Mutating a minibinder against an I36 family peptidase inhibitor

The binder covered a surface of short strands and neighbouring loops on a peptidase inhibitor family I36 protein from Micromonospora echinofusca. This surface offered exposed backbone for hydrogen bonding, a lysine, and nonpolar patches around an isoleucine and a tyrosine. All structures and binding effects described here were predicted, not measured, and could be mistaken.

Target sequence: MIDPKTGAVVSSQPISEFSTLISNTNSCTNTSYACYHSGATPYAHQGFYGTAGTLNGSWPSRIGGKSGSYTAKFCWADGGTVCSPIYGPGATWSYADGRLRTGTSVTIY

Starting binder, 69 residues: GRESYSMSARVSPRELIAVLRANRGNRAALRRILRSFRRAARRGGAERFEFENEEDLREVIRALEELLR

In the starting model, the binder's first loop ran past the target's V82 and K73. Helix 1 laid E15, L16 and V19 against the target's I86. The target's last residue, Y109, was surrounded by the binder's V11, L16, I33, F37 and F49, while the binder's R48 in helix 3 hydrogen-bonded to the target's T54. Each variant was made from the best design so far, and mutations always refer to the binder.

The first variant, L16→W with I33→L, had lower predicted affinity than the starting design. Both positions kept touching the target's Y109 and also reached its T71, but the binder moved. Its E50 gained polar bonds to the target's K73 and Y109, while its V11, E15 and N23 lost nonpolar contacts. The bulky tryptophan may have forced this trade, though the mutations were not separated.

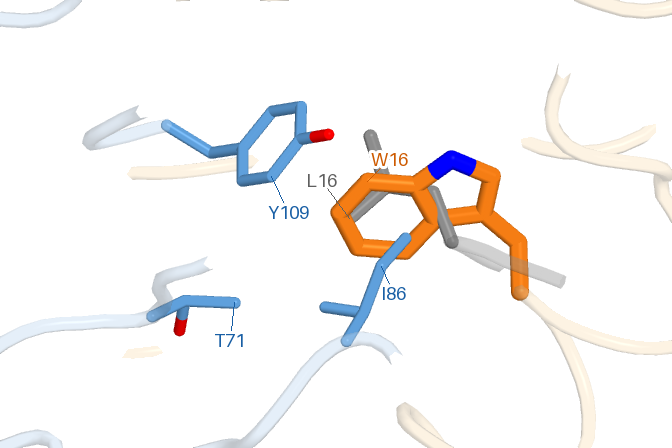
L16→W beside the target's T71, I86 and Y109, with the old side chain gray, the new one orange and target residues blue. In every panel, a dashed line is a polar contact in that particular model; the text goes by what most predictions agree on, which may be fewer bonds.

Introducing R48→I and E50→D was a setback for predicted binding. In helix 3, isoleucine gave up the arginine's contact with the target's L21 and the backbone-to-backbone hydrogen bond with its T54. The shorter aspartate left T54 for a salt bridge with the target's K73. A looser hold on the T54 strand was a plausible cause.

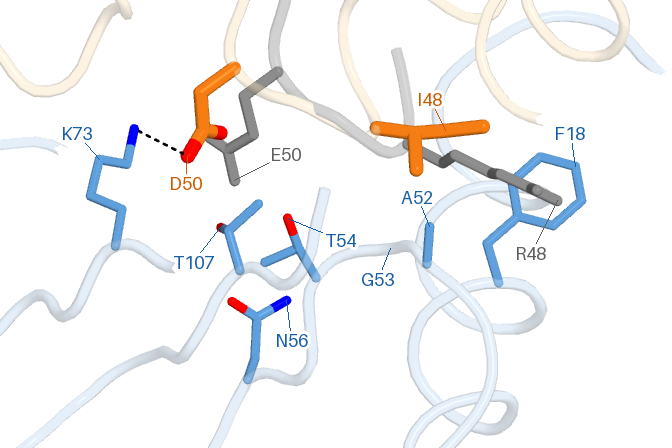
R48→I and E50→D near the target's F18, G53, T54 and K73.

Under S6→L with E50→D, the modelled interface became weaker. Serine had skimmed the target's T81 to C83, whereas leucine found no lasting partner, and the binder's Y5 left the target's V82. Aspartate again paired with the target's K73 and also hydrogen-bonded to its T107. Exposed polar bonds compete with water, so they may have repaid little of what was lost.

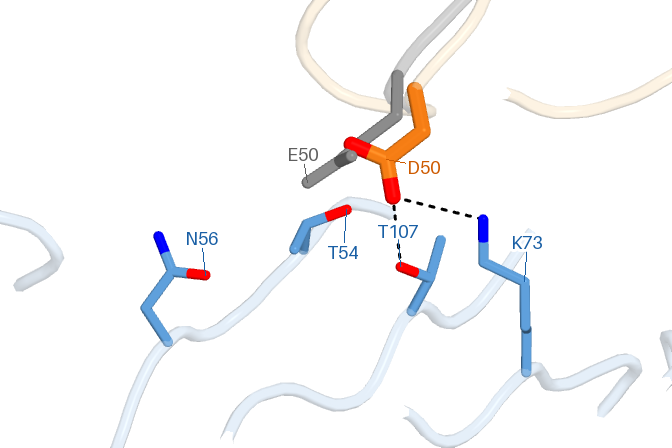
E50→D among the target's T54, N56, K73 and T107.

The prediction for M7→L with E15→R fell far below the best design so far. Loop position 7 only grazed the target's T81 with either side chain. In helix 1, glutamate had rested on the target's I86 and hydrogen-bonded to its backbone, and arginine did neither. That was the clearest loss, and a new salt bridge from the binder's E50 to the target's K73 did not offset it.

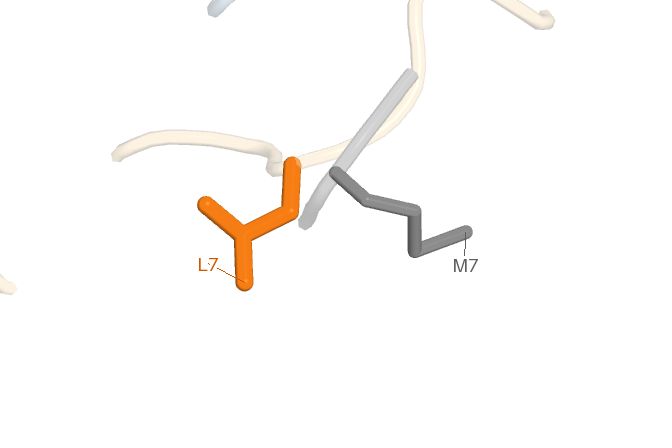
M7→L, with the old binder overlaid on the new pose and no target residue near enough to draw.

M7→D with E15→K made for a worse predicted binder. Aspartate lost the faint contact with the target's T81, and lysine let go of its I86, although the salt bridge from the binder's E50 appeared again. A carboxylate can accept a hydrogen bond from a backbone NH, which lysine cannot, but both of these variants had also changed position 7.

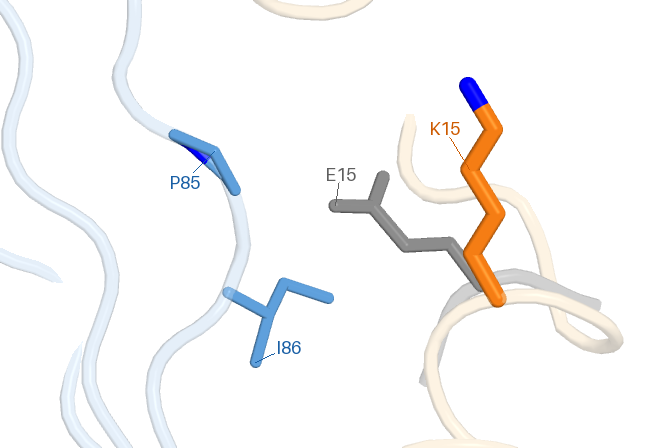
E15→K beside the target's P85 and I86.

The variant with V11→I and F49→I was predicted to bind far more weakly. Valine in the first loop had touched the target's I86 and Y109, and phenylalanine in helix 3 had covered its A52, G53 and Y109. The variant could not be placed reliably on the target, so its contacts offered no explanation. Reshaping two neighbours of Y109 at once may have spoiled the fit.

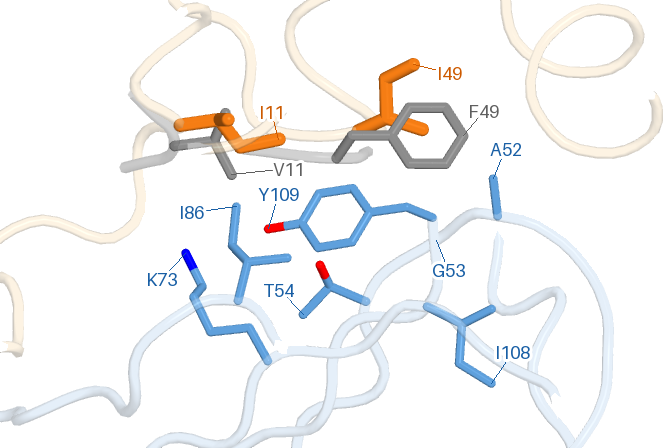
F49→I and V11→I around the target's A52, G53, I86 and Y109.

With M7→S and S36→N, predicted affinity was higher. Serine 7 stayed at the margin, brushing the target's V82 as well as T81. In helix 2, serine 36 had hardly reached the target's A52, and the longer asparagine settled against it. Closing that gap seemed the likelier benefit, though neither mutation was tried alone. Both were carried forward in the new best design so far.

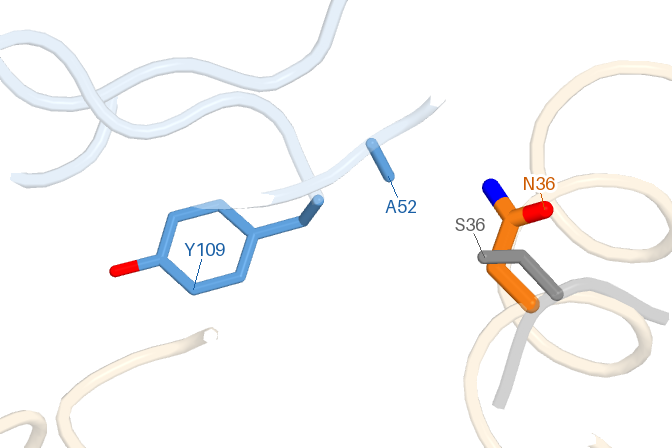
S36→N beside the target's A52 and Y109.

Adding E3→V and S4→P was a neutral change for predicted binding. Near the binder's N terminus, valine reached the target's W93, S94 and Y95, where glutamate had had no partner, and proline firmed up a faint contact with its P85. Holding a flexible end in place may have cost as much as these contacts gave. The variant was not kept.

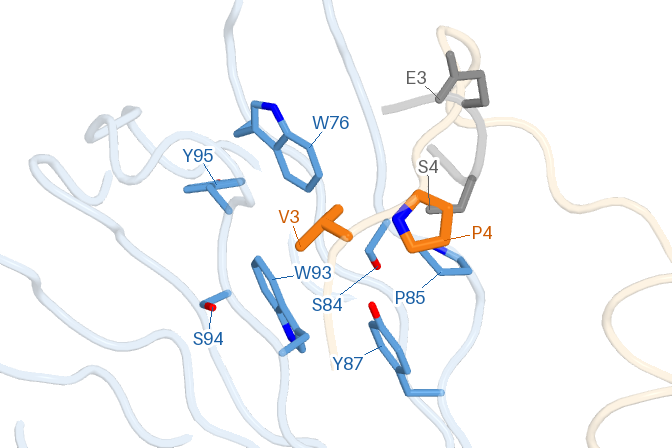
E3→V and S4→P near the target's P85, W93, S94 and Y95, with the old binder overlaid on the new pose.

Under N26→W with R48→Y, the computed interface became far weaker. Tryptophan lost the loop asparagine's slight contact with the target's P89. Tyrosine preserved the hydrogen bonds to the target's T54 but leaned on its F18 and S19 instead of L21. The binder sat differently, and its L16 left the target's I86 and Y109, which probably outweighed new contacts with the target's T71 and K73.

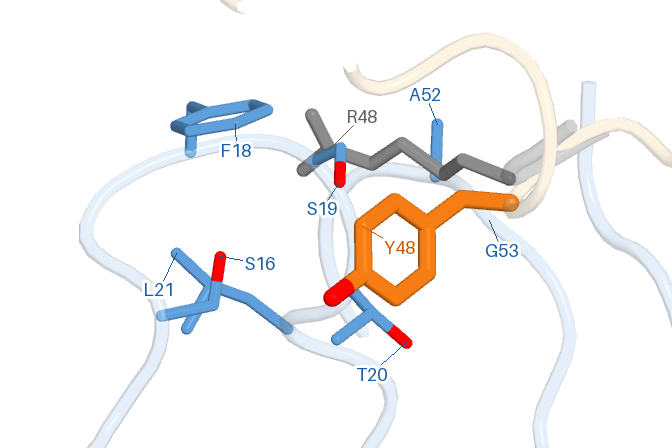
R48→Y near the target's F18, S19 and L21.

The prediction placed S6→R with V19→N far below the best design so far. Serine 6 had by now formed a backbone hydrogen bond with the target's C83. Arginine lost it, and the binder's Y5 came off the target's V82. In helix 1, asparagine stayed on the target's I86 and added a hydrogen bond to its backbone, but an amide was probably a poorer cover than valine for that nonpolar side chain.

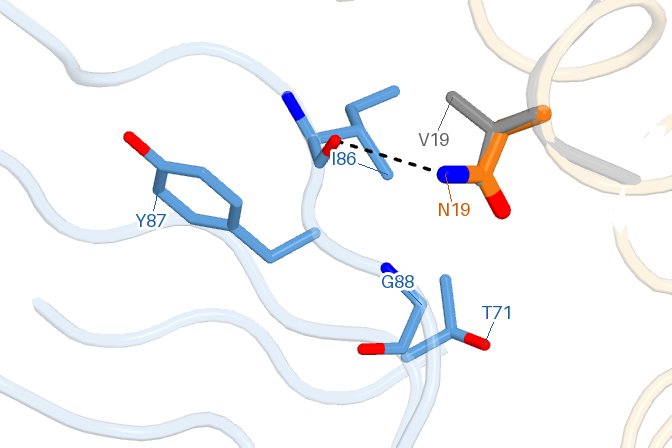
V19→N near the target's I86, Y87 and G88.

R32→H with E50→L made for a far worse predicted binder. Position 32 in helix 2 had no lasting target contact before or after. Glutamate 50 had lain against the target's T54, while leucine only brushed T54 and T107, and the binder's R10 gained a backbone hydrogen bond to the target's K73. These modest changes did not explain so large a drop.

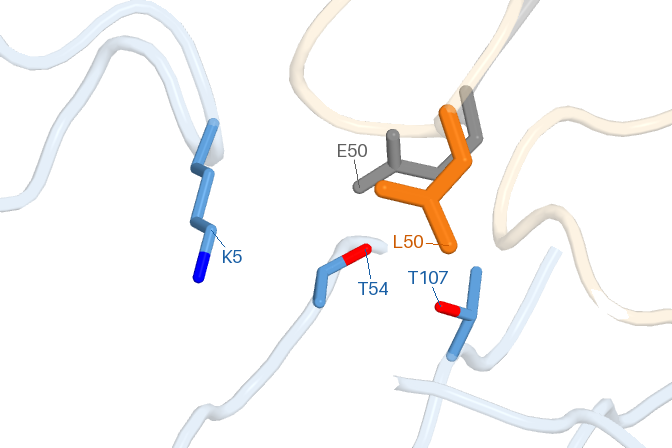
E50→L near the target's K5, T54 and T107.

The variant with S4→P and V11→T was predicted to bind more tightly. Proline lost the serine's faint contact with the target's P85. Threonine, shaped much like valine, kept touching the target's Y109 and added a hydrogen bond to it, and the binder's R10 gained a backbone hydrogen bond to the target's K73. Since S4→P had earlier been part of a neutral pair, threonine was the likelier contributor, though it was never isolated. Both mutations were carried forward.

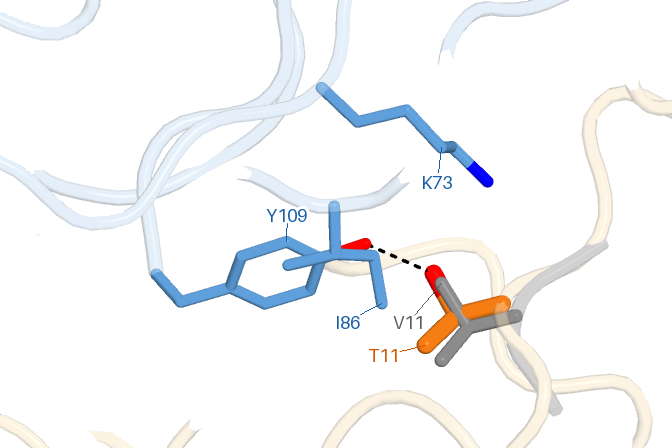
V11→T among the target's K73, I86 and Y109.

With R10→M and F49→L, predicted affinity was similar to that of the best design so far. Methionine kept the hydrogen bond to the target's K73, as expected for a bond made by the binder's backbone. Leucine still covered the target's A52 and G53 but no longer reached Y109, suggesting that an aromatic ring was not essential here. Neither mutation was kept.

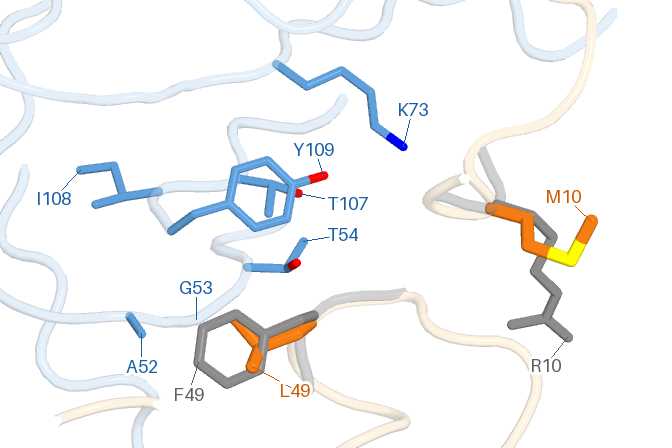
F49→L and R10→M near the target's A52, G53, K73 and Y109.

Introducing R10→D and E50→F was neutral for predicted binding, and the pair was set aside. The backbone bond from position 10 to the target's K73 survived even a reversal of charge. Phenylalanine stayed on the target's T54 and extended to its S105. Unlike aspartate and leucine, it preserved the glutamate's firm contact with T54, which may have mattered more than charge.

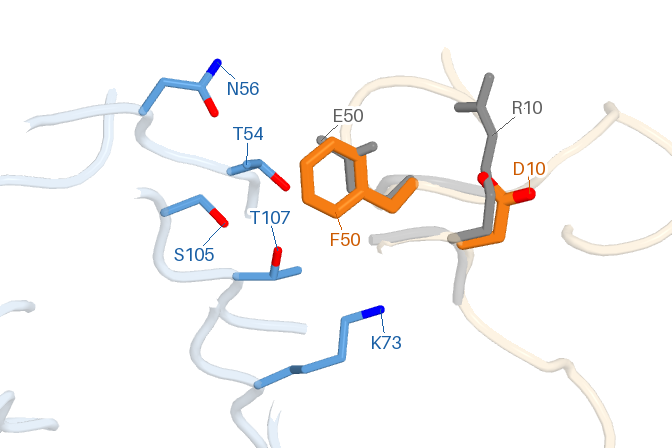
E50→F and R10→D near the target's T54, K73 and S105.

Under V19→D with R48→T, the modelled interface became weaker. Threonine retained the arginine's backbone hydrogen bonds to the target's T54. Aspartate remained on the target's I86 and hydrogen-bonded to the backbone of its G88. As with asparagine, an extra bond from position 19 came without a gain, perhaps because stripping water from a polar group beside isoleucine was costly.

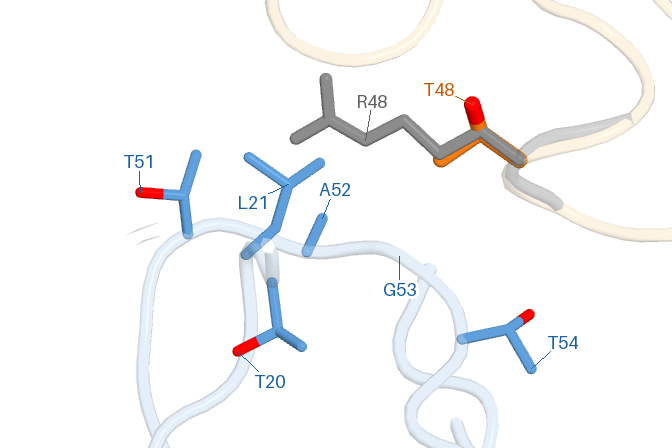
R48→T near the target's L21, G53 and T54.

The prediction for E3→D with L16→H lay below the best design so far. Neither acid at position 3 engaged the target. Histidine touched the target's I86 and Y109 just as leucine had, so the contacts alone did not account for the result. A flat, polar ring probably suited the space between these two side chains less well.

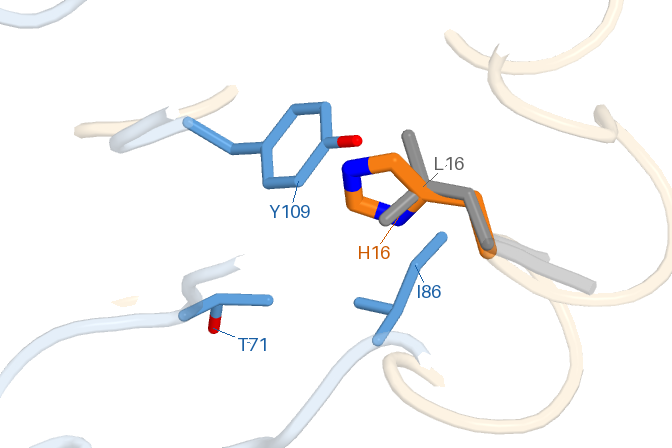
L16→H among the target's T71, I86 and Y109.

S12→A with E15→K left predicted binding about unchanged, and was not kept. Alanine lost a slight loop contact with the target's I86, and lysine merely grazed I86 without the glutamate's hydrogen bond. Meanwhile the binder's T11 gained a hydrogen bond to the target's K73, which may have compensated. Glutamate 15 therefore seemed dispensable in this setting, despite the earlier losses.

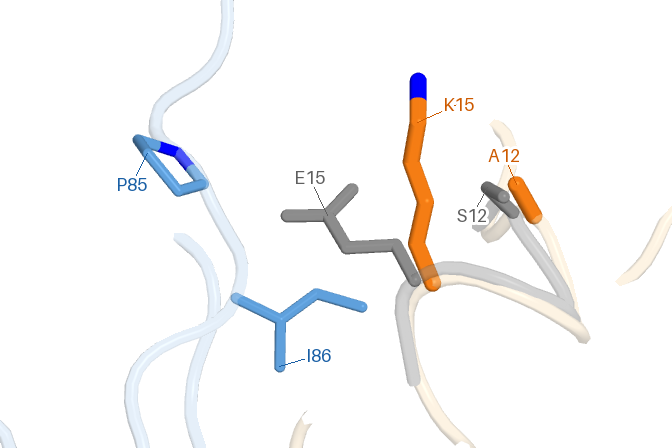
E15→K and S12→A beside the target's P85 and I86.

The variant with E3→A and I33→E was predicted to bind far more weakly. Alanine, at a previously unengaged position, just brushed the target's A96. In helix 2, glutamate still touched the target's Y109 and hydrogen-bonded to its T71, but the binder moved and its R10 lost the bond to the target's K73. A charge within the nonpolar group around Y109 was the likely problem.

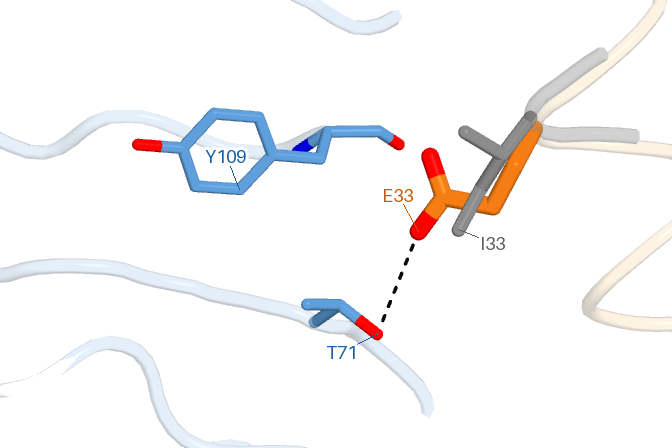
I33→E beside the target's T71 and Y109.

With Y5→N and A9→V, predicted affinity was similar. Position 5 by now had no lasting target contact with either side chain. Valine kept the alanine's backbone hydrogen bond to the target's K73 and reached its T81 and C83, while the binder's N23 regained the target's P89. The contacts did not show why these additions brought no gain, and the variant was not kept.

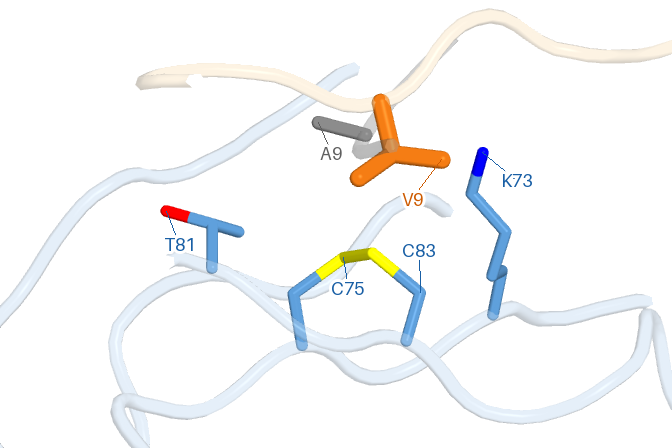
A9→V near the target's K73, C75, T81 and C83.

The best design overall carried S4→P, M7→S, V11→T and S36→N. It was predicted to bind far better than the starting design, with a confidently modelled interface in which the binder's N36 also hydrogen-bonded to the backbone of the target's Y109.

Final binder: GREPYSSSARTSPRELIAVLRANRGNRAALRRILRNFRRAARRGGAERFEFENEEDLREVIRALEELLR

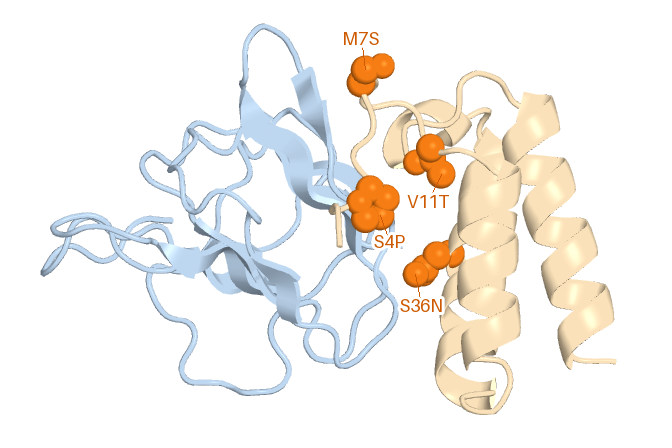
The final complex, with the target pale blue, the binder pale orange and side chains that differ from the start as orange spheres.

For this target, the predictions favored a mostly nonpolar cover over its I86 and Y109, supplied by the binder's L16, V19, I33, F37 and F49. Leucine was tolerated at position 49, and F37 was never varied. Beside this cover, they favored small polar side chains that combined close contact with hydrogen bonding, namely T11 and N36. The binder's E15 suited the backbone of the target's I86, though lysine could stand in for it in one setting.

Backbone hydrogen bonds carried much of the rest. Binder positions 9 and 10 held the target's K73 and accepted other side chains. Position 48 held the target's T54, with arginine preferred in every comparison, and position 50 did best with a side chain that lay against T54, either glutamate or phenylalanine.

Because every mutation came with a partner, these preferences remained inferences. The predictions argued against polar or charged residues at binder positions 16, 19 and 33, against bulky replacements at 6 and 16, and against giving up close nonpolar contact for an extra hydrogen bond or a salt bridge to the target's K73.